Substitutions in an antibody Fv directed at a 4VR domain

The target is a 4-vinyl reductase (4VR) domain-containing protein from Gammaproteobacteria, possibly just one domain of the full protein. Its site spans several helices and an adjoining strand, with hydrophobic patches set among charged side chains.

Target sequence: MKGAVFIAFNEMIESTAGIDTWEQLLQKVQPQSDGVYTSVESYPDEELFNLVQALSEISGIEVASLVEAFGRSLFKSLNDKYPQFTAQEETFFSFIKSIDGTIHKEVNKLYTNAHLPKIQCSNNNNDELLMLYNSPRKLCVLAEGLIAGAALHYKVDCTIEHQQCMHHGADECLILLRINSPQPPHGVANE

Starting Fv: VH: QVQLVQSGAEVKKPGASVKVSCKASGYIIFFHDMHWVRQAPGQGLEWIGEFIPVMDETNYNEKFKSKATMTVDTSTNTAYMELSSLRSEDTAVYYCASTVKDFRGKFFGYWGQGTLVTVSS VL: DIQMTQSPSSLSASVGDRVTITCSASSSISSVYWYQQKPGKAPKLLIYDTSSLLSGVPSRFSGSGSGTDYTFTISSLQPEDIATYYCQQLSTLTSTFGQGTKVEIK

Structure prediction before any mutation:
């Protein structure tokens, strides 16, 4: 997991719960990084989830709920810094489809051997998108948060349904994204 | 223990504004969407909107889009709703509400006690 | 906006009766929430995600449904169940309550 994710988590905690809370998490987890992250360096996924577990113990909130909330917050942070990626895509589904092609290609140009999840997308219809990706189960919840953040950005009512994650192995997930838009009646102005 | 404690009852004249507070304790407001709901005397529940702290965004019921303004102050763990240009039909009890899933996976719904806003000449 | 229509608007039943309340959405939704409200009190959430009971809610309460049609059932009405019941849809962008169903004892 890239250090940029850990920096975003640190910034979220400090701005919402204060630096004392962040220091409390560091004391509880004693991460190998000592809470010092370089944006482009990679760190173990387990270190983030250990920090989230400590936050869960302090706050009383379910780990998955915290990871999902962080995913939405992370989307907002990334979009504030790099608005061109959402600005280039007019629709929510076209943005999701662009992640593997456009965004991952730009990251790979700058950082050789970046371990990015491979994402394959196909439409079932105009309101449904199937995503196949190779990712640990814990990263699936973070991805759901990022997707939910994107849906809120595009003002799309989206549900995220995990279909079987085991049909290709333990670390592959099939996700159905469905847009839940009210269909207006046939308009007087020719549909 | 989780509580949502709202500000006290208000009596206002038509055209005035009111700001209702909802202070959360035992729960971190940033991680949960905050909903506002009203109930006029003898009437049903009406959703006003929600504030999404993690996105710093608000979704409004279209009926209230020009009347209500929702904010959250994470440093005081308090949500606010301001109603402008009050009319007699805005007389209602106003609730804040949120849902939480705790570390055990148990689901809870929390509601404030309600704030009566009376608009009269 | 999605409209939620509850039926009936009121009902009167005897202790021990099975009570059924329906909630119809104007378009397909993912799930509903069911609330109980007694006079002068805030609403109390009984059922989330269509069919999941909150902790401490008696097992005589149940929910079911999908798409546009949802049902709330009290299998054996008790005196303490006198209240007004509401369904709620909650989507990413909006939420809507049904108009309520008043349940009384004969």
């Amino acid at each position: 997991m890239k250090g940029a994710v850990f920096i975003a988590f640190n910034e979220m905690i400090e701005s919402t719960a204060g630096i004392d809370t962040w220091e409390q998490l560091l004391q509880k987890v004693q991460p190998q990084s000592d809470g010092v992250y370089t944006s482009v360096e990679s760190y173990p996924d387990e270190e983030l989830f250990n920090l989230v577990q400590a936050l869960s113990e302090i706050s009383g909130i379910e780990v998955a709920s915290l990871v999902e909330a962080f995913g939405r917050s992370l989307f907002k942070s990334l979009n504030d810094k790099y608005p061109q990626f959402t600005a280039q895509e007019e629709t929510f589904f076209s943005f999701i489809k662009s992640i593997d092609g456009t965004i991952h290609k730009e990251v790979n140009k700058l950082y050789t051997n970046a371990h990015l999840p491979k994402i394959q997308c196909s439409n079932n219809n105009n309101d449904e998108l199937l995503m196949l990706y190779n990712s640990p189960r814990k990263l699936c919840v973070l991805a759901e948060g990022l997707i939910a953040g994107a849906a809120l950005h595009y003002k799309v009512d989206c549900t995220i349904e995990h279909q079987q994650c085991m049909h290709h192995g333990a670390d592959e997930c099939l996700i159905l994204l469905r847009i839940n838009s009210p269909q207006p009646p046939h308009g007087v102005a020719n549909e | 223990q989780v509580q949502l404690v709202q500000s006290g009852a208000e009596v206002k004249k038509p055209g005035a504004s009111v700001k209702v507070s909802c202070k959360a304790s035992g729960y971190i407001i940033f991680f949960h969407d905050m909903h506002w709901v009203r109930q006029a005397p003898g009437q049903g529940l009406e959703w006003i909107g929600e504030f999404i702290p993690v996105m710093d965004e608000t979704n409004y019921n279209e009926k209230f889009k020009s009347k209500a303004t929702m904010t959250v102050d994470t440093s005081t763990n308090t949500a606010y709703m301001e109603l402008s240009s009050l009319r007699s039909e805005d007389t209602a009890v106003y609730y804040c509400a949120s849902t939480v899933k705790d570390f055990r996976g148990k689901f809870f719904g929390y509601w404030g006690q309600g704030t009566l806003v009376t608009v009269s000449s | 906006d999605i409209q939620m229509t509850q039926s009936p608007s009121s009902l009167s039943a005897s202790v021990g009766d099975r009570v059924t309340i329906t909630c119809s959405a104007s378009s397909s939704i993912s799930s509903v929430y069911w609330y109980q409200q007694k006079p002068g009190k805030a609403p109390k959430l009984l059922i989330y995600d269509t069919s999941s009971l909150l902790s401490g809610v008696p097992s005589r309460f149940s929910g079911s449904g999908s798409g546009t049609d949802y049902t709330f059932t009290i299998s054996s009405l008790q005196p303490e169940d006198i209240a007004t019941y509401y369904c709620q849809q909650l989507s990413t962008l909006t939420s809507t309550f049904g108009q309520g169903t008043k349940v009384e004892i004969k």

The structures and all effects on binding come from a prediction model, so treat them as presumably reasonable guesses rather than measurements. H: and L: mark the antibody's heavy and light chains, and unprefixed residues belong to the target. Numbering runs sequentially along each chain, not by an antibody scheme. Each variant is compared with the parent, meaning the best design so far.

Variant 1. H:V54L and H:E57N both alter CDR-H2. The valine rests against A69, R72 and S73 on a target helix, while the glutamate forms a salt bridge with K155. The predicted effect is negative, and the model cannot place the Fv reliably. Leucine may be too long for this spot, and asparagine gives up the charge pairing, but the two effects cannot be separated.

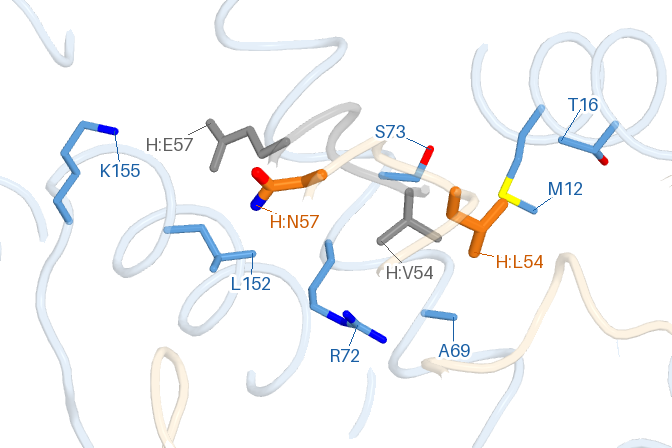
H:V54L and H:E57N near A69, R72, S73 and K155, with old side chains in gray, new ones in orange and target residues in blue. Only one of the repeated predictions is pictured each time, with dashes for its possible hydrogen bonds; a bond that most other predictions lack is treated as absent in the text.

Variant 2. H:I52F replaces a CDR-H2 isoleucine that lies against L152. This single substitution is predicted to impair binding severely, leaving no trustworthy binding mode. Both side chains are hydrophobic, so the likely problem is shape: a rigid ring may not fit where the branched isoleucine does.

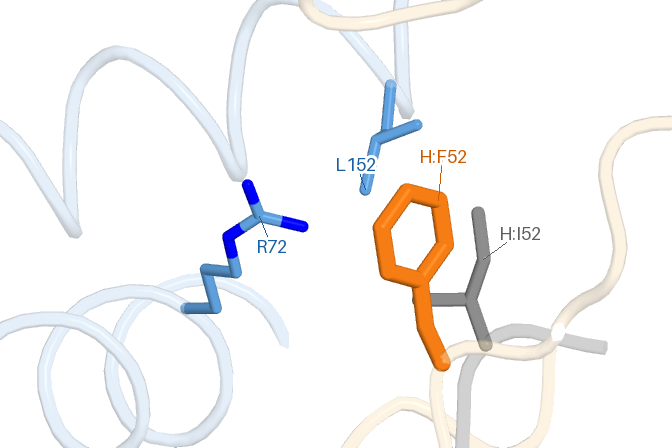
H:I52F with target residues R72 and L152.

Variant 3. H:N59Q changes a CDR-H2 residue that only grazes L152 and K155. It comes with H:K101R in CDR-H3, where the lysine contacts E62 and shares a backbone hydrogen bond with it. The pair is expected to enhance affinity and becomes the parent. The Fv shifts, letting H:Q59 reach L152. H:R101 now lies along A64, S65, E68 and V141, bonds to S65 through its backbone and forms a salt bridge with E144. The shift adds contacts with S59 and N180, but costs the H:E57 salt bridge and the CDR-H3 backbone bonds to G60 and E62. The new seat for residue H:101 is a plausible source of the gain, though neither substitution is tested alone.

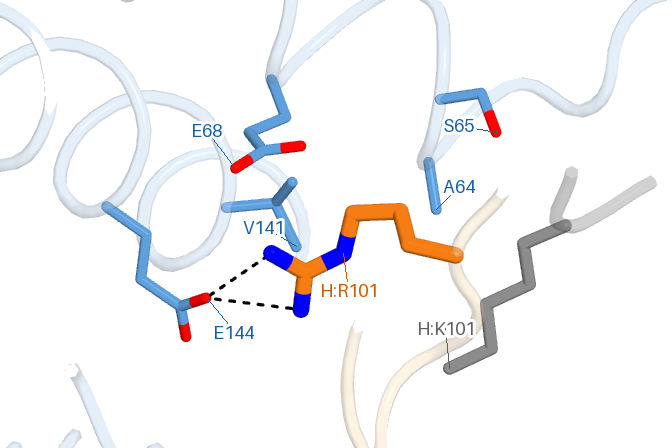
H:K101R among A64, S65, E68, V141 and E144, with the old binder laid onto the new pose.

Variant 4. H:D33Y replaces the CDR-H1 aspartate that forms a salt bridge with R72. The change is computed to be unfavorable. Tyrosine leans against R72 and hydrogen-bonds to it and to E68, but H:I28 loses its contact with S59. Perhaps the bulky ring nudges the loop out of place, at a cost the new bonds do not repay.

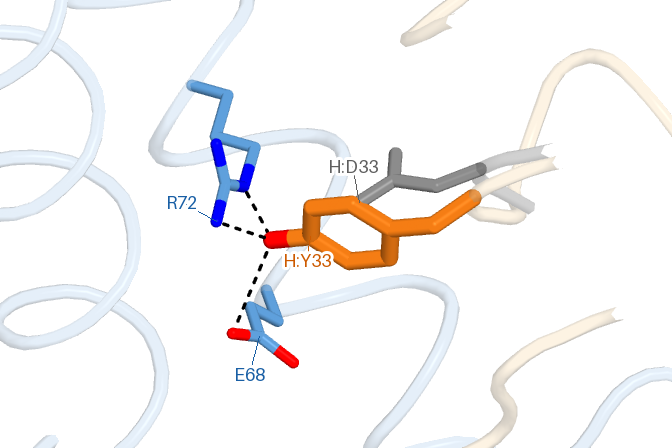
H:D33Y beside E68 and R72.

Variant 5. H:F103L changes a CDR-H3 phenylalanine that just brushes H162. Predicted binding is essentially unchanged, so the parent stays. Leucine picks up a contact with H167, which apparently adds little at this stage.

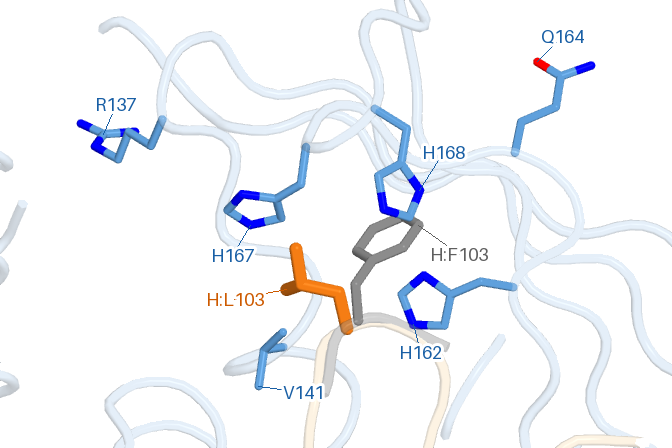
H:F103L with nearby V141, H162, H167 and H168.

Variant 6. L:I29Q alters a CDR-L1 residue in marginal contact with R178, and L:T92A alters CDR-L3. That threonine sits against A151 and C158, hydrogen-bonds to the backbone of V156 and C158, and uses its own backbone to bind D157 and C158. The predicted effect is strongly negative, with no dependable placement of the Fv. Alanine lacks the hydroxyl that helps fasten the loop to the target strand, an obvious suspect. However, a polar glutamine could also unsettle CDR-L1.

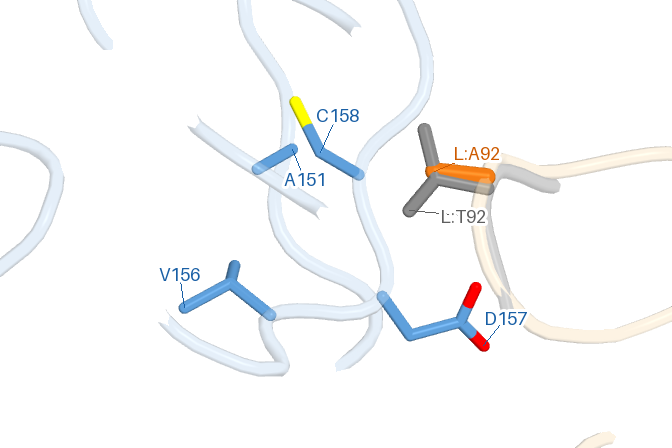
L:T92A next to A151, V156, D157 and C158.

Variant 7. H:F103I changes the residue near H162 again, while L:T92K replaces the threonine bonded to the V156–C158 stretch. The variant is far inferior by the score, and its binding mode is unresolved. Since H:103 has already tolerated leucine, suspicion falls mainly on the lysine, which is long and charged where threonine fits closely against the backbone.

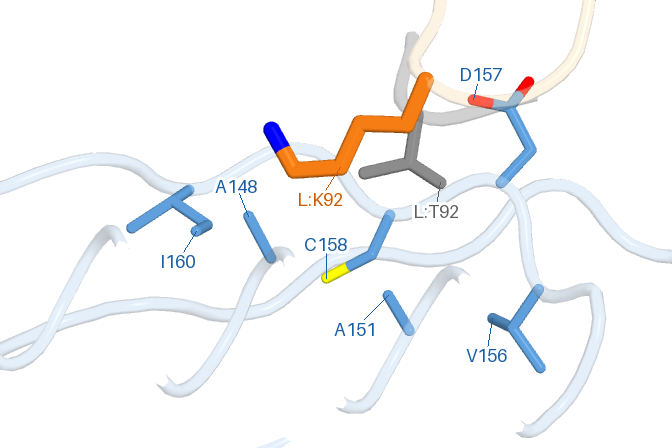
L:T92K with A148, A151 and the V156–C158 stretch.

Variant 8. H:I52E replaces the isoleucine against L152, and L:S91K replaces a CDR-L3 serine that hydrogen-bonds to D157 and N180. Together they are expected to reduce affinity sharply, and the model finds no convincing complex. Glutamate puts a charge against a hydrophobic surface. Lysine could in principle pair with D157, but may overshoot a gap suited to serine. Either could be responsible.

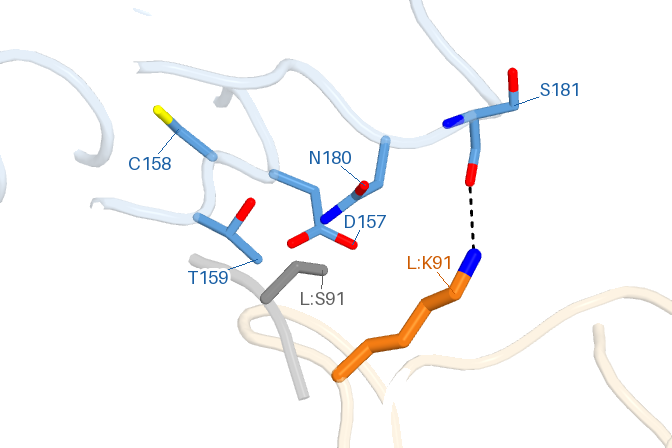
L:S91K near D157, T159 and N180.

Variant 9. L:S28T changes a CDR-L1 serine at the fringe of R178 and N180. L:L93S changes a CDR-L3 leucine that covers K155, V156 and D157, with a backbone bond to D157. The result is computed to be highly unfavorable. L:T28 reaches R178, and L:S93 keeps the D157 contact while adding a bond to the V156 backbone. Yet the packing against K155 and V156 disappears, as do the L:S91 bond to N180, the L:T92 backbone bond to D157 and the L:S30 packing with T159. Leucine's bulk probably helps seat the light chain, although the threonine may share the blame.

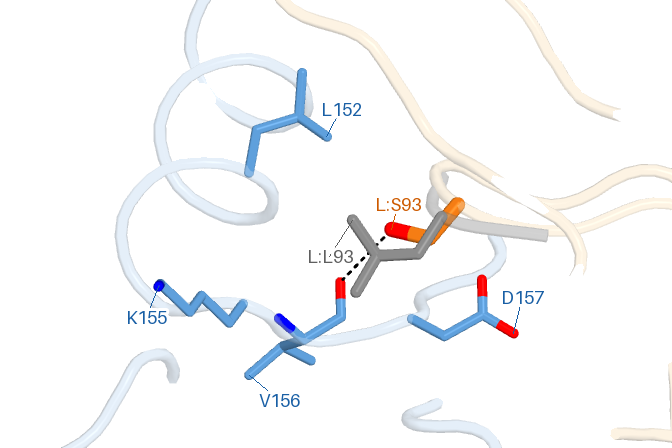
L:L93S alongside L152, K155, V156 and D157.

Variant 10. H:I52L swaps the isoleucine at L152 for its isomer. L:S30R replaces a CDR-L1 serine that hydrogen-bonds to T159 and R178 and lies against T159 and E161. The pair is predicted to impair binding greatly, and no reliable pose emerges. Although E161 offers an opposite charge, arginine would crowd the site and face the positive R178. The leucine cannot be cleared either, since no replacement at H:52 has appeared in a successful variant.

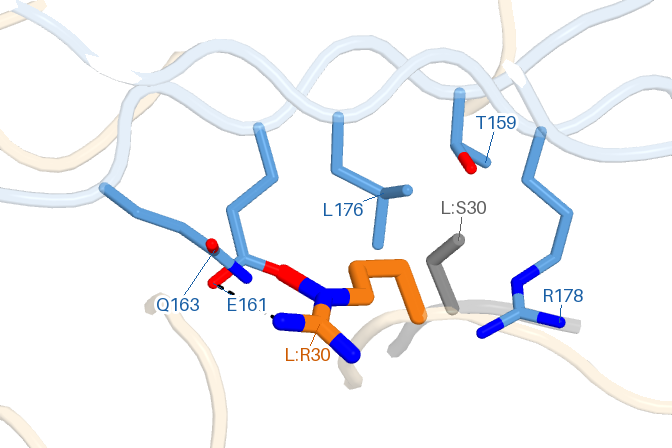
L:S30R near T159, E161 and R178.

Variant 11. H:D33N neutralizes the salt-bridge partner of R72, and L:S27H changes a CDR-L1 serine that skims S181. The predicted effect is about neutral, and the parent is kept. H:N33 makes only slight contact with R72, and L:H27 with N180. Unless the substitutions offset each other, the salt bridge is dispensable, which suggests that tyrosine's trouble in variant 4 is size more than lost charge.

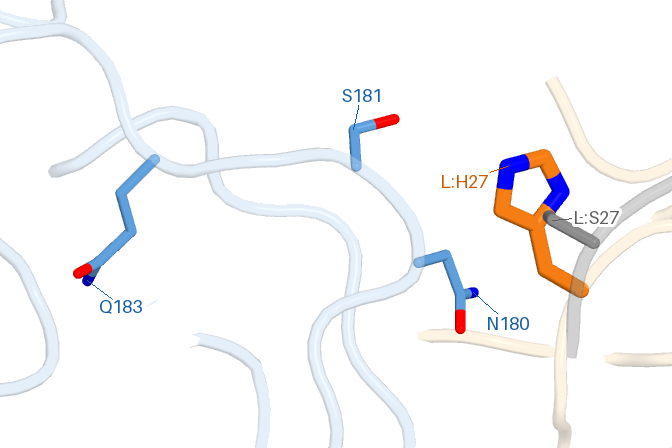
L:S27H with N180, S181 and Q183.

Variant 12. H:R101Y replaces the arginine that spans A64, S65, E68 and V141 and pairs with E144. L:L93F replaces the leucine covering K155 through D157. A large drop in affinity is expected, and the model no longer settles on a complex. One or both rings may fit poorly, but with both chains altered the cause remains open.

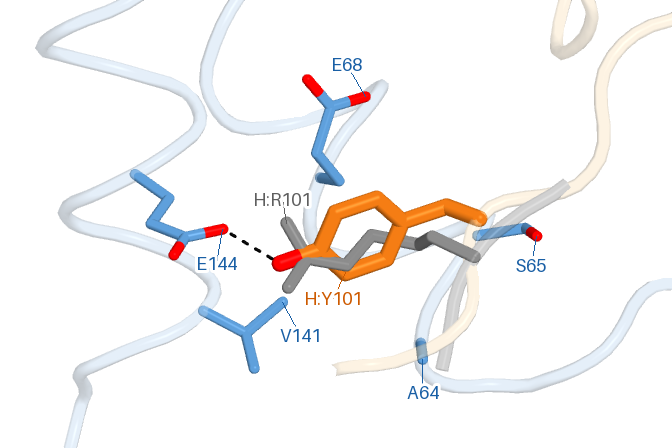
H:R101Y among A64, S65, E68, V141 and E144.

Variant 13. H:F30M changes a CDR-H1 phenylalanine resting on M12 and T16. This is predicted to improve binding and is carried forward. Methionine keeps only T16, but its neighbors gain: H:Y27 meets I61, H:F31 reaches T16, and H:I28 forms a backbone hydrogen bond with S59. The slimmer, flexible side chain seems to let the whole loop settle closer.

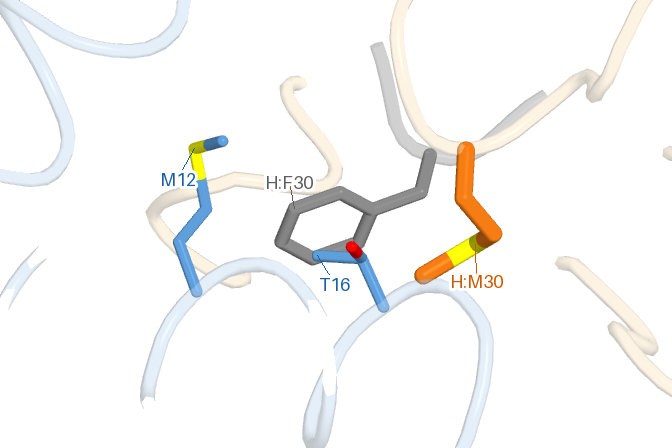
H:F30M beside M12 and T16.

Variant 14. H:R101F replaces the arginine paired with E144 and lying along A64, S65, E68 and V141. It comes with H:F103L, whose phenylalanine contacts V141 and H167 in the current parent. The variant is superior by the score and becomes the new parent. H:F101 covers the same patch, including E144, and retains the backbone bond to S65, while H:L103 meets H167 and H168. Elsewhere, L:S27 gains a bond to the S181 backbone and H:Q59 leaves L152. Filling the patch appears to matter more than the salt bridge. The neutral result in variant 5 points toward H:F101 as the contributor, but leucine may behave differently in this setting. A ring is evidently acceptable at H:101, so variant 12 may reflect tyrosine's hydroxyl or L:L93F.

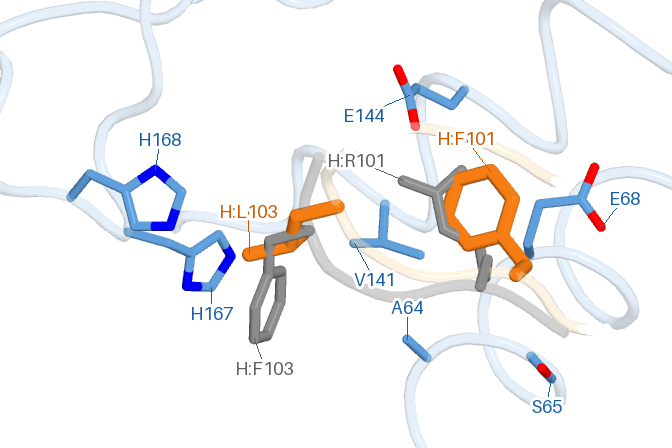
H:R101F and H:F103L with S65, E68, V141, E144, H167 and H168.

Variant 15. H:F101R restores arginine on the patch between S65 and E144, and L:T92P replaces the threonine bonded to V156 through C158. The combination is computed to be very unfavorable, with no credible pose. Arginine served well in earlier parents, making proline the likelier cause. It has neither a hydroxyl nor a backbone NH to donate, and it constrains the loop.

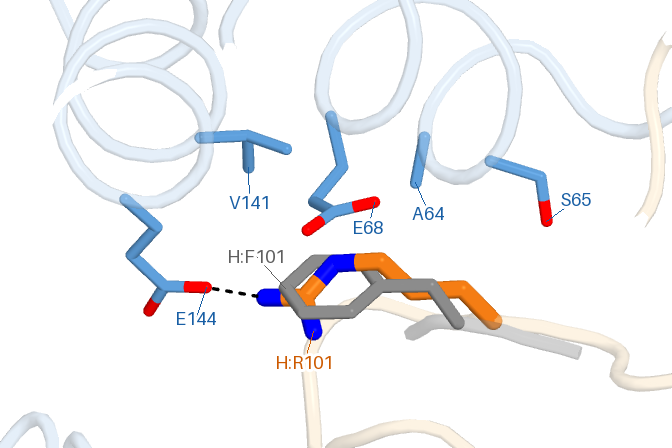
H:F101R with A64, S65, E68, V141 and E144.

The best design overall is variant 14, which carries H:F30M, H:N59Q, H:K101F and H:F103L. It is predicted to bind far better than the starting Fv, with moderate confidence in the modelled interface.

Final Fv: VH: QVQLVQSGAEVKKPGASVKVSCKASGYIIMFHDMHWVRQAPGQGLEWIGEFIPVMDETQYNEKFKSKATMTVDTSTNTAYMELSSLRSEDTAVYYCASTVFDLRGKFFGYWGQGTLVTVSS VL: DIQMTQSPSSLSASVGDRVTITCSASSSISSVYWYQQKPGKAPKLLIYDTSSLLSGVPSRFSGSGSGTDYTFTISSLQPEDIATYYCQQLSTLTSTFGQGTKVEIK

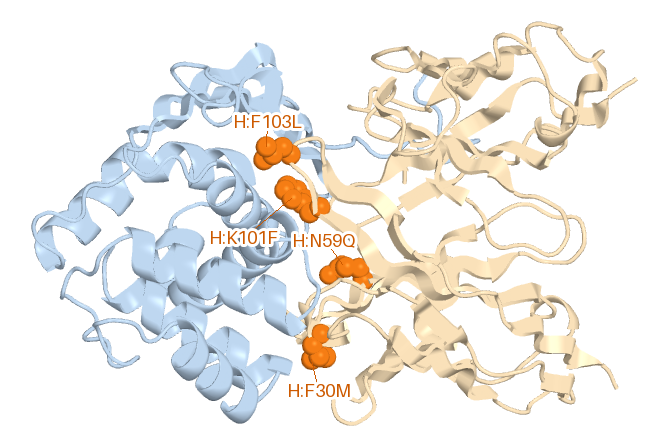
The final complex, with the target in pale blue, the binder in pale orange and side chains that differ from the start as orange spheres.

So what does this target want? On the heavy chain, the predictions favor flexible methionine at H:30, with H:F31 covering the hydrophobic surface around L55, I61 and L66. They favor isoleucine at H:52 against L152, and a large side chain at H:101 filling the patch from A64 to E144, with phenylalanine in the best design. H:33 seems to need a small polar residue, not necessarily a charged one, while H:103 accepts leucine or phenylalanine.

On the light chain, they favor keeping the original grip on the strand around D157: small hydroxyl-bearing residues at L:30, L:91 and L:92, and leucine at L:93. Every variant altering one of these fares much worse, though always with a second substitution present. The predictions argue against rings at H:33 and H:52, long positive side chains along that strand, and anything that disrupts the hydrogen bonds of L:T92.